# Tuning a nanobody against a DUF1638 protein

The target was a bacterial DUF1638 domain-containing protein, and the binder was a nanobody. All structures and binding effects described here came from computation and have not been tested experimentally.

Target sequence: MTESGPCPPTLVVCSVFAAEVEALWQIHWPALRIRVVRSMLHVCPARLGEQLEAIVEEERRSGRGVVLVYGDCYVGMRQLAAQPGVVLTKGANCAELLLGRERYRRDARDGAYFLLPEWAQRGERFFAHELGLDRANARGLMGDLHRLIVYLDTGMLPVPQEKLRAIADYCGLPWESRATPLDCLHSAISEALGRLDESVIAG

Starting nanobody, numbered sequentially along the chain: QVQLVESGGGLVRTGGSLRLSCAASGSINRDHIFKWYRQAPGLQREWIATIIGGDRAKYASSVEGRFTGSRENEETVYLYLNNLEPEDTAVYYCEVLNIRRNLFYWGQGTQVTVSS

Modelled complex:
């Protein structure tokens, strides 16, 4: 049987919240394609840009629309999303996508450093390896910019108490876990899908 | 309001298998996902699995490869326990999470006892 109509769009997702997006995808949009991009590039935005550009080109050549489930994560992101059939979710970063604009801005103003579950699983190695900060530099920088580490507990995995304690000690900050419903992430993806569909109608 | 009932526990010999069930009732919907925990006497409750949908699941390292979770429908999940050992003796609990609301409900548990 040949498939009729346009190909379903692809969600292109950062691995840092892939589990959360995959759960929403399976429940609400199981007909869409999903592609997860490995989050190894926190300090190398050019490598992220290259990977995303290649994926977008591949999907577009295949006639598929693309929703980038990302914040404004590198300098080329807006230009990448300006292409026909490509839409970027609205949010500055992954934490804002999870928390929504109001909660993100309020908690950041109060000194929160947001820690996603995938980052927390790496323990203090996240700071040492991924960010390149030894203990002294991490303590100095984190103390200058933040008042506490906020773990975003989506409920999908257990709260990694020992790893969070180790991260907190490494950074010299207290930590807490905050419940993080996925309704804002669901809304951000839905809104982006709606914009993709509207471009087809208008076009 | 969600109510959960676990079943399928029992006494089994080392190397044996069991199938646990978790049945949900009440205000269950598609945004609910199921998790399995266990608690051995004198120990803290241990997460074992999060069942995202169909046969997609994440497992604790202590049970990966031996336990398999699956979701039959919106209201029912299973946990298949294979190659059971005495260390698997515990009360097994089902938890349901509404992922969009971050709301949790627990069952009463079902006893699994593995004899030598």
């Amino acid at each position: 049987m040949t498939e009729s109509g346009p190909c379903p769009p692809t969600l292109v997702v950062c691995s840092v919240f892939a589990a959360e997006v995959e759960a929403l995808w399976q429940i609400h949009w199981p007909a869409l394609r999903i592609r997860v991009v490995r989050s190894m590039l926190h300090v190398c935005p050019a490598r992220l840009g290259e990977q995303l550009e290649a994926i977008v080109e591949e999907e577009r050549r295949s006639g598929r629309g693309v929703v980038l489930v990302y914040g404004d994560c590198y300098v080329g992101m807006r230009q990448l999303a300006a292409q026909p059939g490509v839409v970027l979710t609205k949010g500055a970063n992954c934490a804002e996508l999870l928390l929504g604009r109001e909660r993100y801005r309020r908690d950041a103003r109060d000194g929160a450093y947001f820690l996603l579950p995938e980052w927390a699983q790496r323990g203090e190695r996240f700071f040492a390896h991924e960010l390149g900060l030894d203990r002294a530099n991490a303590r100095g920088l984190m103390g200058d910019l933040h008042r506490l580490i906020v773990y975003l507990d989506t409920g999908m995995l257990p709260v990694p108490q020992e790893k969070l304690r180790a991260i907190a000690d490494y950074c010299g900050l207290p930590w807490e876990s905050r419940a993080t419903p996925l309704d804002c992430l669901h809304s951000a993806i839905s809104e982006a899908l709606g914009r993709l569909d509207e471009s087809v109608i208008a076009g | 309001q969600v109510q959960l009932v676990e079943s399928g526990g029992g006494l089994v010999r080392t190397g044996g298998s069991l199938r646990l069930s978790c049945a949900a009732s009440g205000s269950i919907n598609r945004d609910h996902i199921f998790k399995w925990y266990r608690q051995a006497p004198g120990l803290q409750r241990e997460w074992i699995a999060t069942i995202i949908g169909g046969d997609r699941a994440k497992y604790a390292s202590s049970v990966e490869g031996r336990f398999t979770g699956s979701r039959e429908n919106e209201e029912t999940v299973y946990l298949y326990l294979n190659n059971l050992e005495p260390e698997d003796t515990a009360v097994y609990y089902c938890e349901v999470l509404n992922i969009r609301r971050n709301l949790f409900y627990w069952g009463q548990g079902t006893q699994v006892t593995v004899s030598s």

The nanobody sat across a target helix and neighboring loops. From CDR1, R30 and D31 hydrogen-bonded to the target's H28. In CDR2, R56 formed a salt bridge with E22 on the helix, while I52 lay between the target's A23 and M156. Binder residues K35, W47, T50, K58 and L97 lined the target loop from G155 to P158. In CDR3, I99 paired backbones with the target's L182, R100 rested on L24, D183 and H186, and N102 hydrogen-bonded to the backbone of D153 and T154.

Each step mutated the baseline, meaning the best design so far. All mutations are in the nanobody.

## Step 1: R56F

The R56F variant's predicted grip on the target tightened. This CDR2 position traded its salt bridge with E22 for packing against the target's E22, W25 and Q26, and nearby I52 gained contact with Q26 and I27. A flat ring probably covered this helix face better than a flexible, charged chain. R56F entered the baseline.

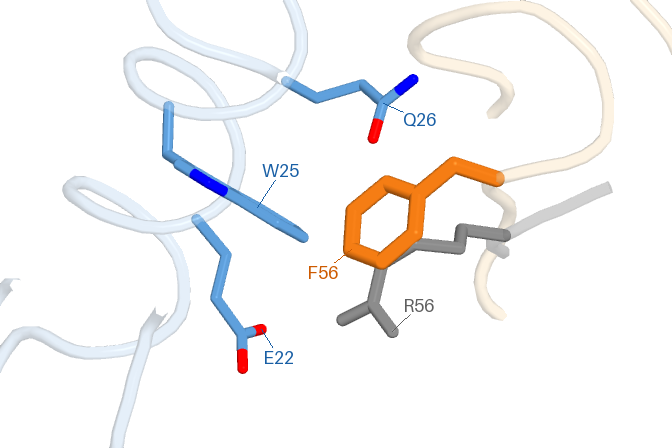
R56F beside target E22, W25 and Q26, with the old side chain gray, the new one orange and target residues blue. Dashes in these pictures mark polar contacts in a single prediction; the description keeps to bonds found in a majority of the models.

## Step 2: D31F/F56L

D31F/F56L undermined the modeled interaction. It removed the CDR1 aspartate that hydrogen-bonded to the target's H28, along with the ring on the helix. No reliable pose emerged, so the cause stayed uncertain.

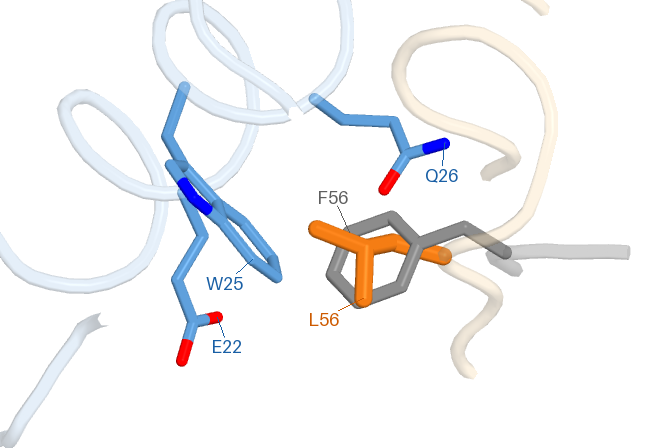
F56L overlaid on the earlier pose, near target E22, W25 and Q26.

## Step 3: F56Y/I99M

Predicted affinity after F56Y/I99M turned out far lower. In the baseline, I99 of CDR3 nestled among the target's A23, L24, I27 and L182. Methionine may have fitted there poorly, or tyrosine's hydroxyl may have been unwelcome on the helix, but the variant could not be placed with confidence.

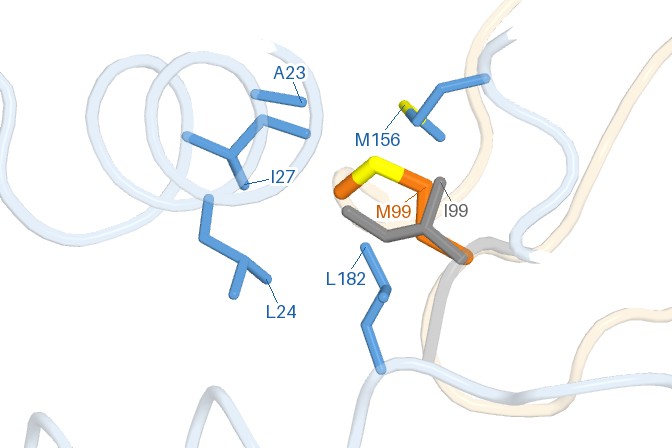
I99M among target A23, L24, I27, M156 and L182.

## Step 4: K58Y

Against the baseline, K58Y was predicted to bind far better. The CDR2 lysine had been forming a salt bridge with the target's E22. Tyrosine hydrogen-bonded to that glutamate and also packed on A19, apparently combining a polar tip with useful nonpolar surface. The binder's W47 and T50 also recovered contacts with L157 and M156 that had lapsed in step 1. K58Y was kept.

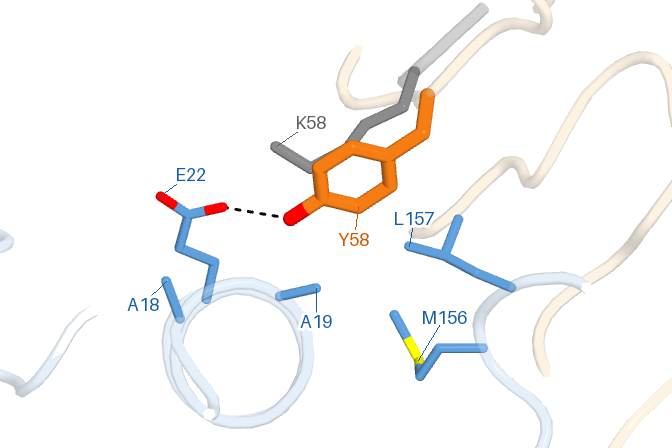
K58Y with target A18, A19, E22, M156 and L157.

## Step 5: I33L/T50F

With I33L/T50F, the binder was expected to hold far more loosely. Both new side chains, in CDR1 and CDR2 respectively, touched the target's M156, but T50's hydrogen bond to its backbone disappeared. I52 also lost M156 and Y58 lost A19, suggesting that crowding displaced the binder's neighboring residues.

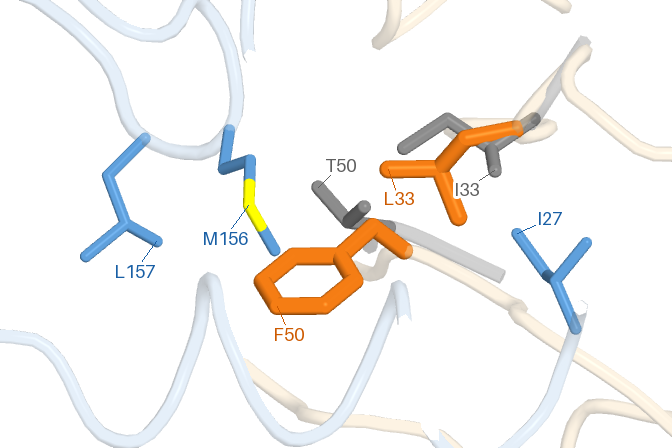
I33L/T50F near target I27, M156 and L157.

## Step 6: R30W/F56L

The computed grip of R30W/F56L loosened. R30 had packed on the target's I27 and hydrogen-bonded to H28, whereas tryptophan only grazed I27. Leucine at 56 still met E22 and Q26 but missed W25. Either loss could have mattered, and the baseline stood.

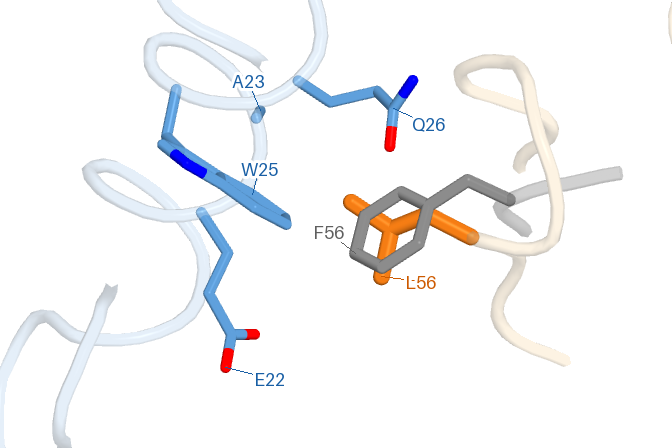
F56L beside target E22, A23, W25 and Q26.

## Step 7: R30F/R100L

R30F/R100L left the predicted interaction essentially undisturbed. Phenylalanine gave up the hydrogen bond to the target's H28 and hardly reached I27. In CDR3, where arginine had touched only H186, leucine added packing on L182 and D183 and a backbone hydrogen bond with D183. Gain and loss may have canceled, and neither mutation was kept.

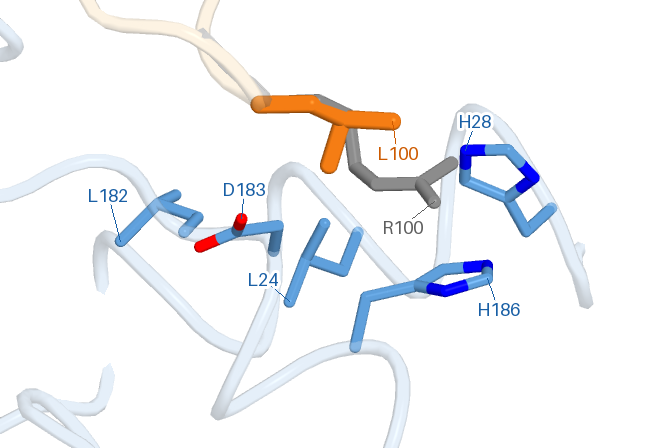
R100L near target L24, H28, L182, D183 and H186.

## Step 8: I52M/I99R

Modeled affinity following I52M/I99R came out far lower. I52 had packed among the target's A23, Q26, I27 and M156, and I99 against L182. A charge in these largely nonpolar surroundings was plausibly costly, though no dependable pose was found and methionine may have contributed.

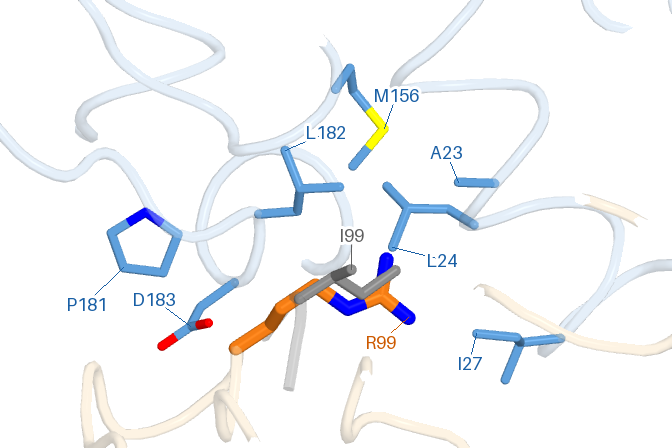
I99R among target A23, L24, I27, M156 and P181 to D183.

## Step 9: F56N/Y58F

Next to the baseline, F56N/Y58F was predicted to be far worse. Asparagine hydrogen-bonded to the target's Q26 but surrendered the ring's broad packing. Phenylalanine at 58, lacking a hydroxyl, lost E22 and A19 and lay against M156 and L157 instead. The new contacts seemingly could not replace the hold on the helix.

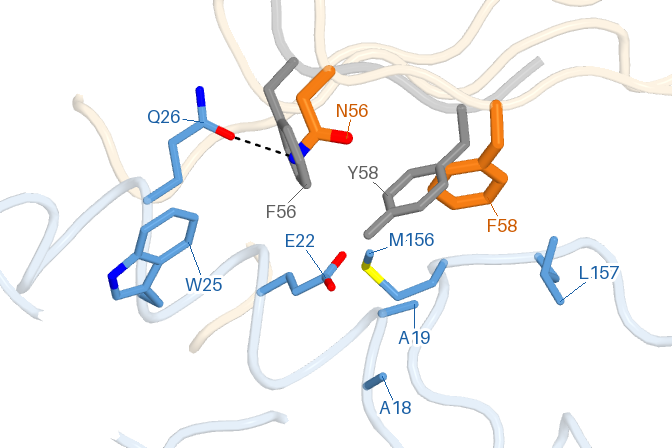
F56N/Y58F with target A18, A19, E22, W25, Q26, M156 and L157.

## Step 10: T50A/Y58Q

Once T50A/Y58Q was made, the expected hold became far weaker. The pair removed the hydroxyl that bonded to the target's M156 backbone and the tyrosine that engaged A19 and E22. Without a trustworthy pose, the reason remained open.

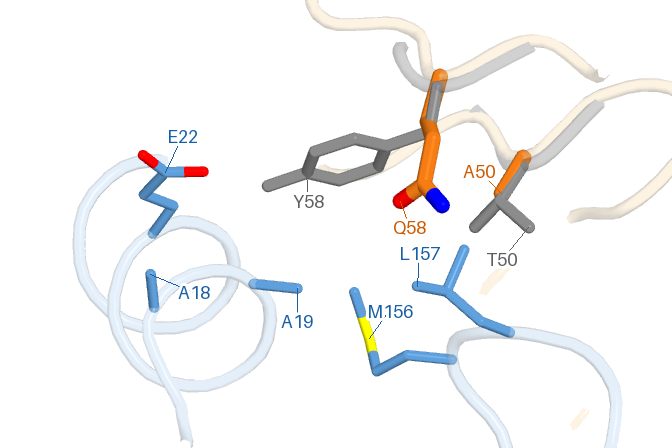
T50A/Y58Q overlaid on the earlier pose, near target A18, A19, E22, M156 and L157.

## Step 11: I33V/R100K

The predicted grip of I33V/R100K tightened. The smaller valine let go of the target's M156 and only brushed I27. Lysine reached H28 and D183 as well as H186, putting a positive charge near an aspartate. Either the extra room or the broader contact could have helped, and both mutations joined the baseline.

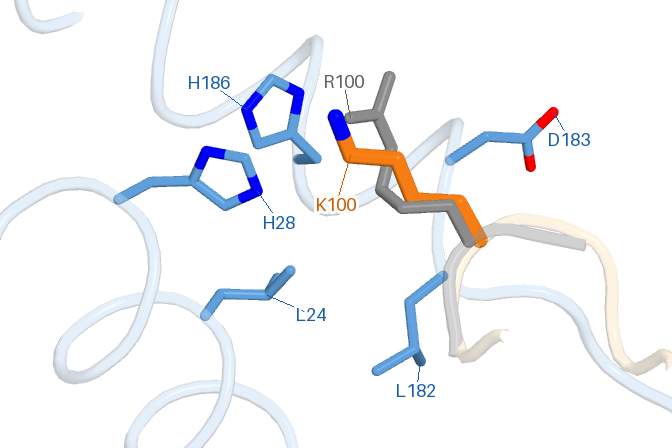
R100K near target L24, H28, L182, D183 and H186.

## Step 12: T50I

T50I made little difference to the modeled interaction. Isoleucine, branched like threonine, replaced the hydrogen bond to the target's M156 backbone with packing on that residue. This looked like an even trade, and the baseline kept T50.

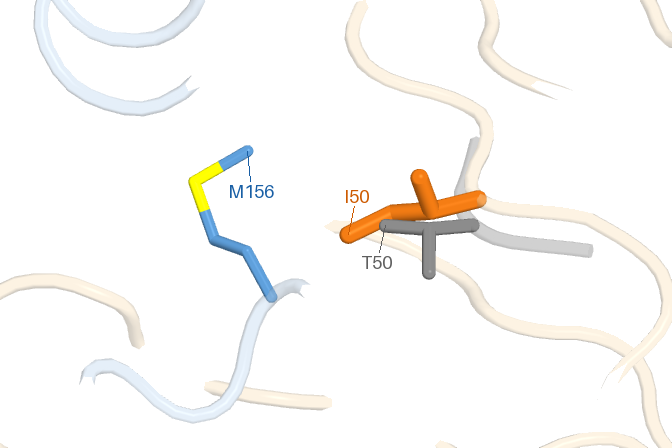
T50I beside target M156.

## Step 13: I99K/K100D

Computed affinity after I99K/K100D fell sharply. Lysine replaced the nonpolar side chain against the target's L182, and aspartate brought a negative charge to the position facing D183. Both changes could be unfavorable, but no convincing pose was available to check.

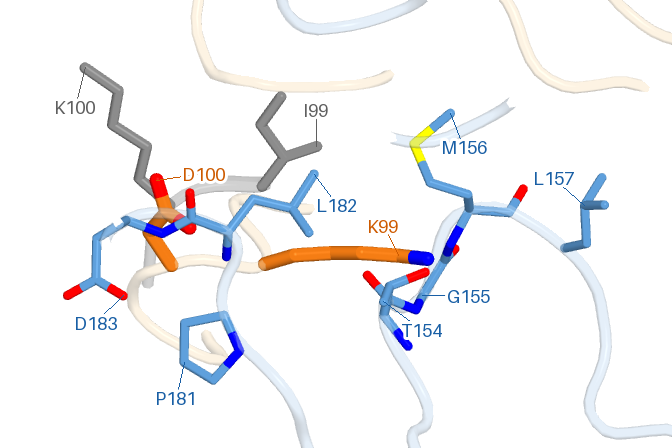
I99K/K100D overlaid on the earlier pose, near target T154 to L157 and P181 to D183.

## Step 14: N102G

N102G was predicted to be about level with the baseline. This CDR3 asparagine had hydrogen-bonded to the backbone of the target's D153 and T154 and packed on A179 and P181. Glycine retained only a faint touch on P181. Perhaps those bonds had barely repaid the cost of shedding water. The mutation was not kept.

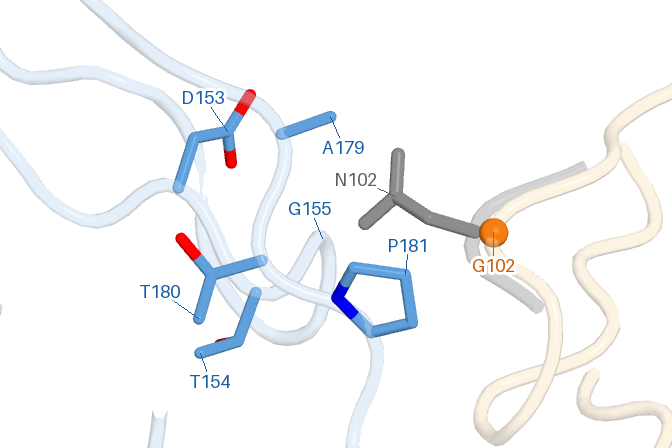
N102G near target D153 to G155 and A179 to P181.

## Step 15: Y58K/K100F

With Y58K/K100F, the binder was expected to hold more loosely. Lysine at 58 formed a salt bridge with the target's E22 and still touched A19, but lost the tyrosine's contact with L157. Phenylalanine at 100 added L24 and L182 to its contacts. Given step 4, losing tyrosine was the likelier cause.

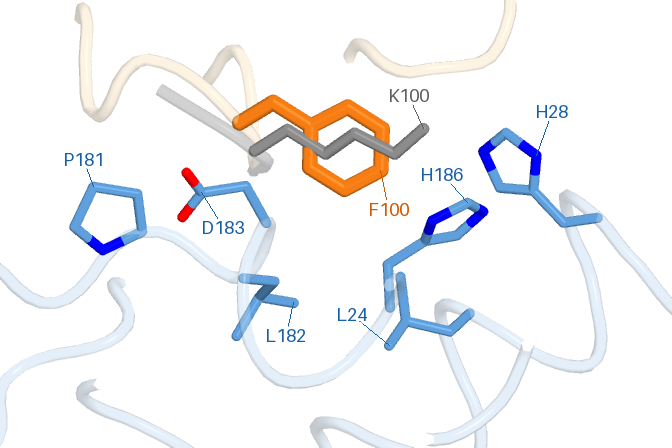
K100F with target L24, H28, P181 to D183 and H186.

## Step 16: I52K

The predicted grip of I52K loosened drastically. Isoleucine had filled the space among the target's A23, Q26, I27 and M156, none of which could offer lysine an opposite charge. Burying that charge was the probable problem, although the variant had no well-defined pose.

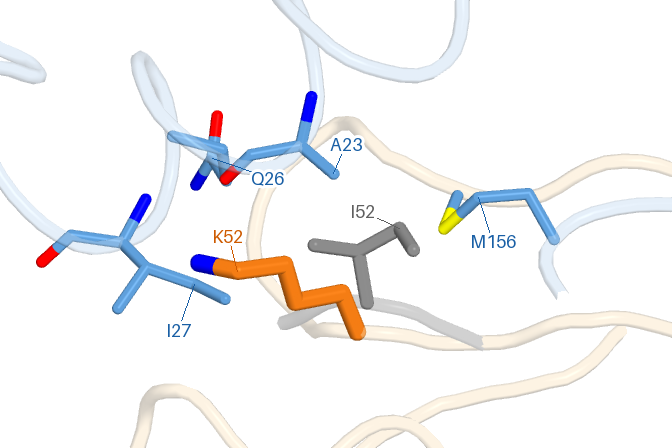
I52K overlaid on the earlier pose, among target A23, Q26, I27 and M156.

## Step 17: T50I/N102Y

T50I/N102Y reinforced the modeled interaction. I50 again packed on the target's M156, as the binder's L97 now did too. Tyrosine hydrogen-bonded to D153 and spread over D153, T154, G155, A179 and P181. Since T50I alone had been neutral on this baseline, the ring probably supplied the gain, though the two may have cooperated. Both were kept.

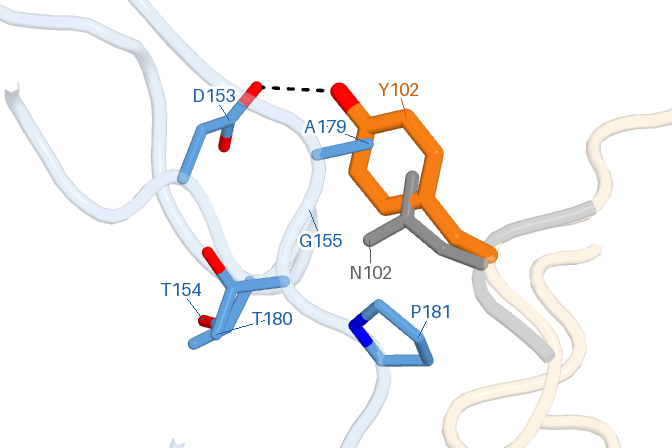
N102Y against target D153 to G155 and A179 to P181.

## What this target wants

The best design overall came from step 17 and carried I33V/T50I/R56F/K58Y/R100K/N102Y. It had a confidently modeled interface and was predicted to bind far better than the starting nanobody.

Final sequence: QVQLVESGGGLVRTGGSLRLSCAASGSINRDHVFKWYRQAPGLQREWIAIIIGGDFAYYASSVEGRFTGSRENEETVYLYLNNLEPEDTAVYYCEVLNIKRYLFYWGQGTQVTVSS

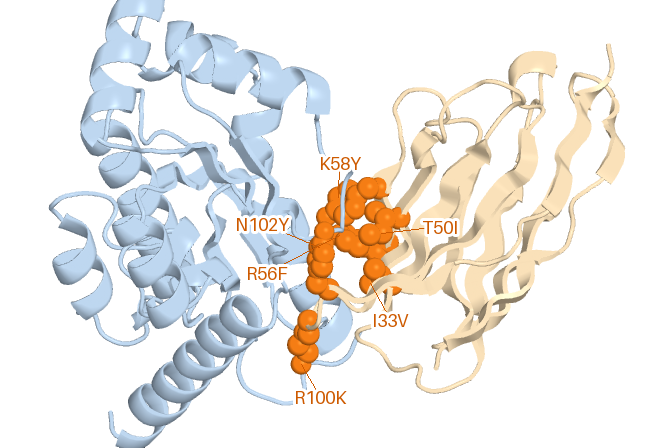
The final complex, with the target pale blue, the binder pale orange and the changed side chains as orange spheres.

The predictions favored aromatic rings at three binder positions: phenylalanine at 56 over the target's E22, W25 and Q26, tyrosine at 58 against A19 and E22, and tyrosine at 102 across D153 to G155, A179 and P181. At 56 and 58, rings outperformed residues that formed salt bridges.

They also favored keeping isoleucine at binder positions 52 and 99, facing the helix and L182 respectively. Position 50 accepted threonine or isoleucine against M156. Valine at 33 and lysine at 100 helped as a pair, while the unchanged R30 and D31 hydrogen-bonded to the target's H28.

The modeling argued most directly against a positive charge at 52. Evidence from paired mutations also discouraged a charge at 99, an acid at 100, extra bulk around 33 and 50, and giving up the ring at 56 or the tyrosine at 58.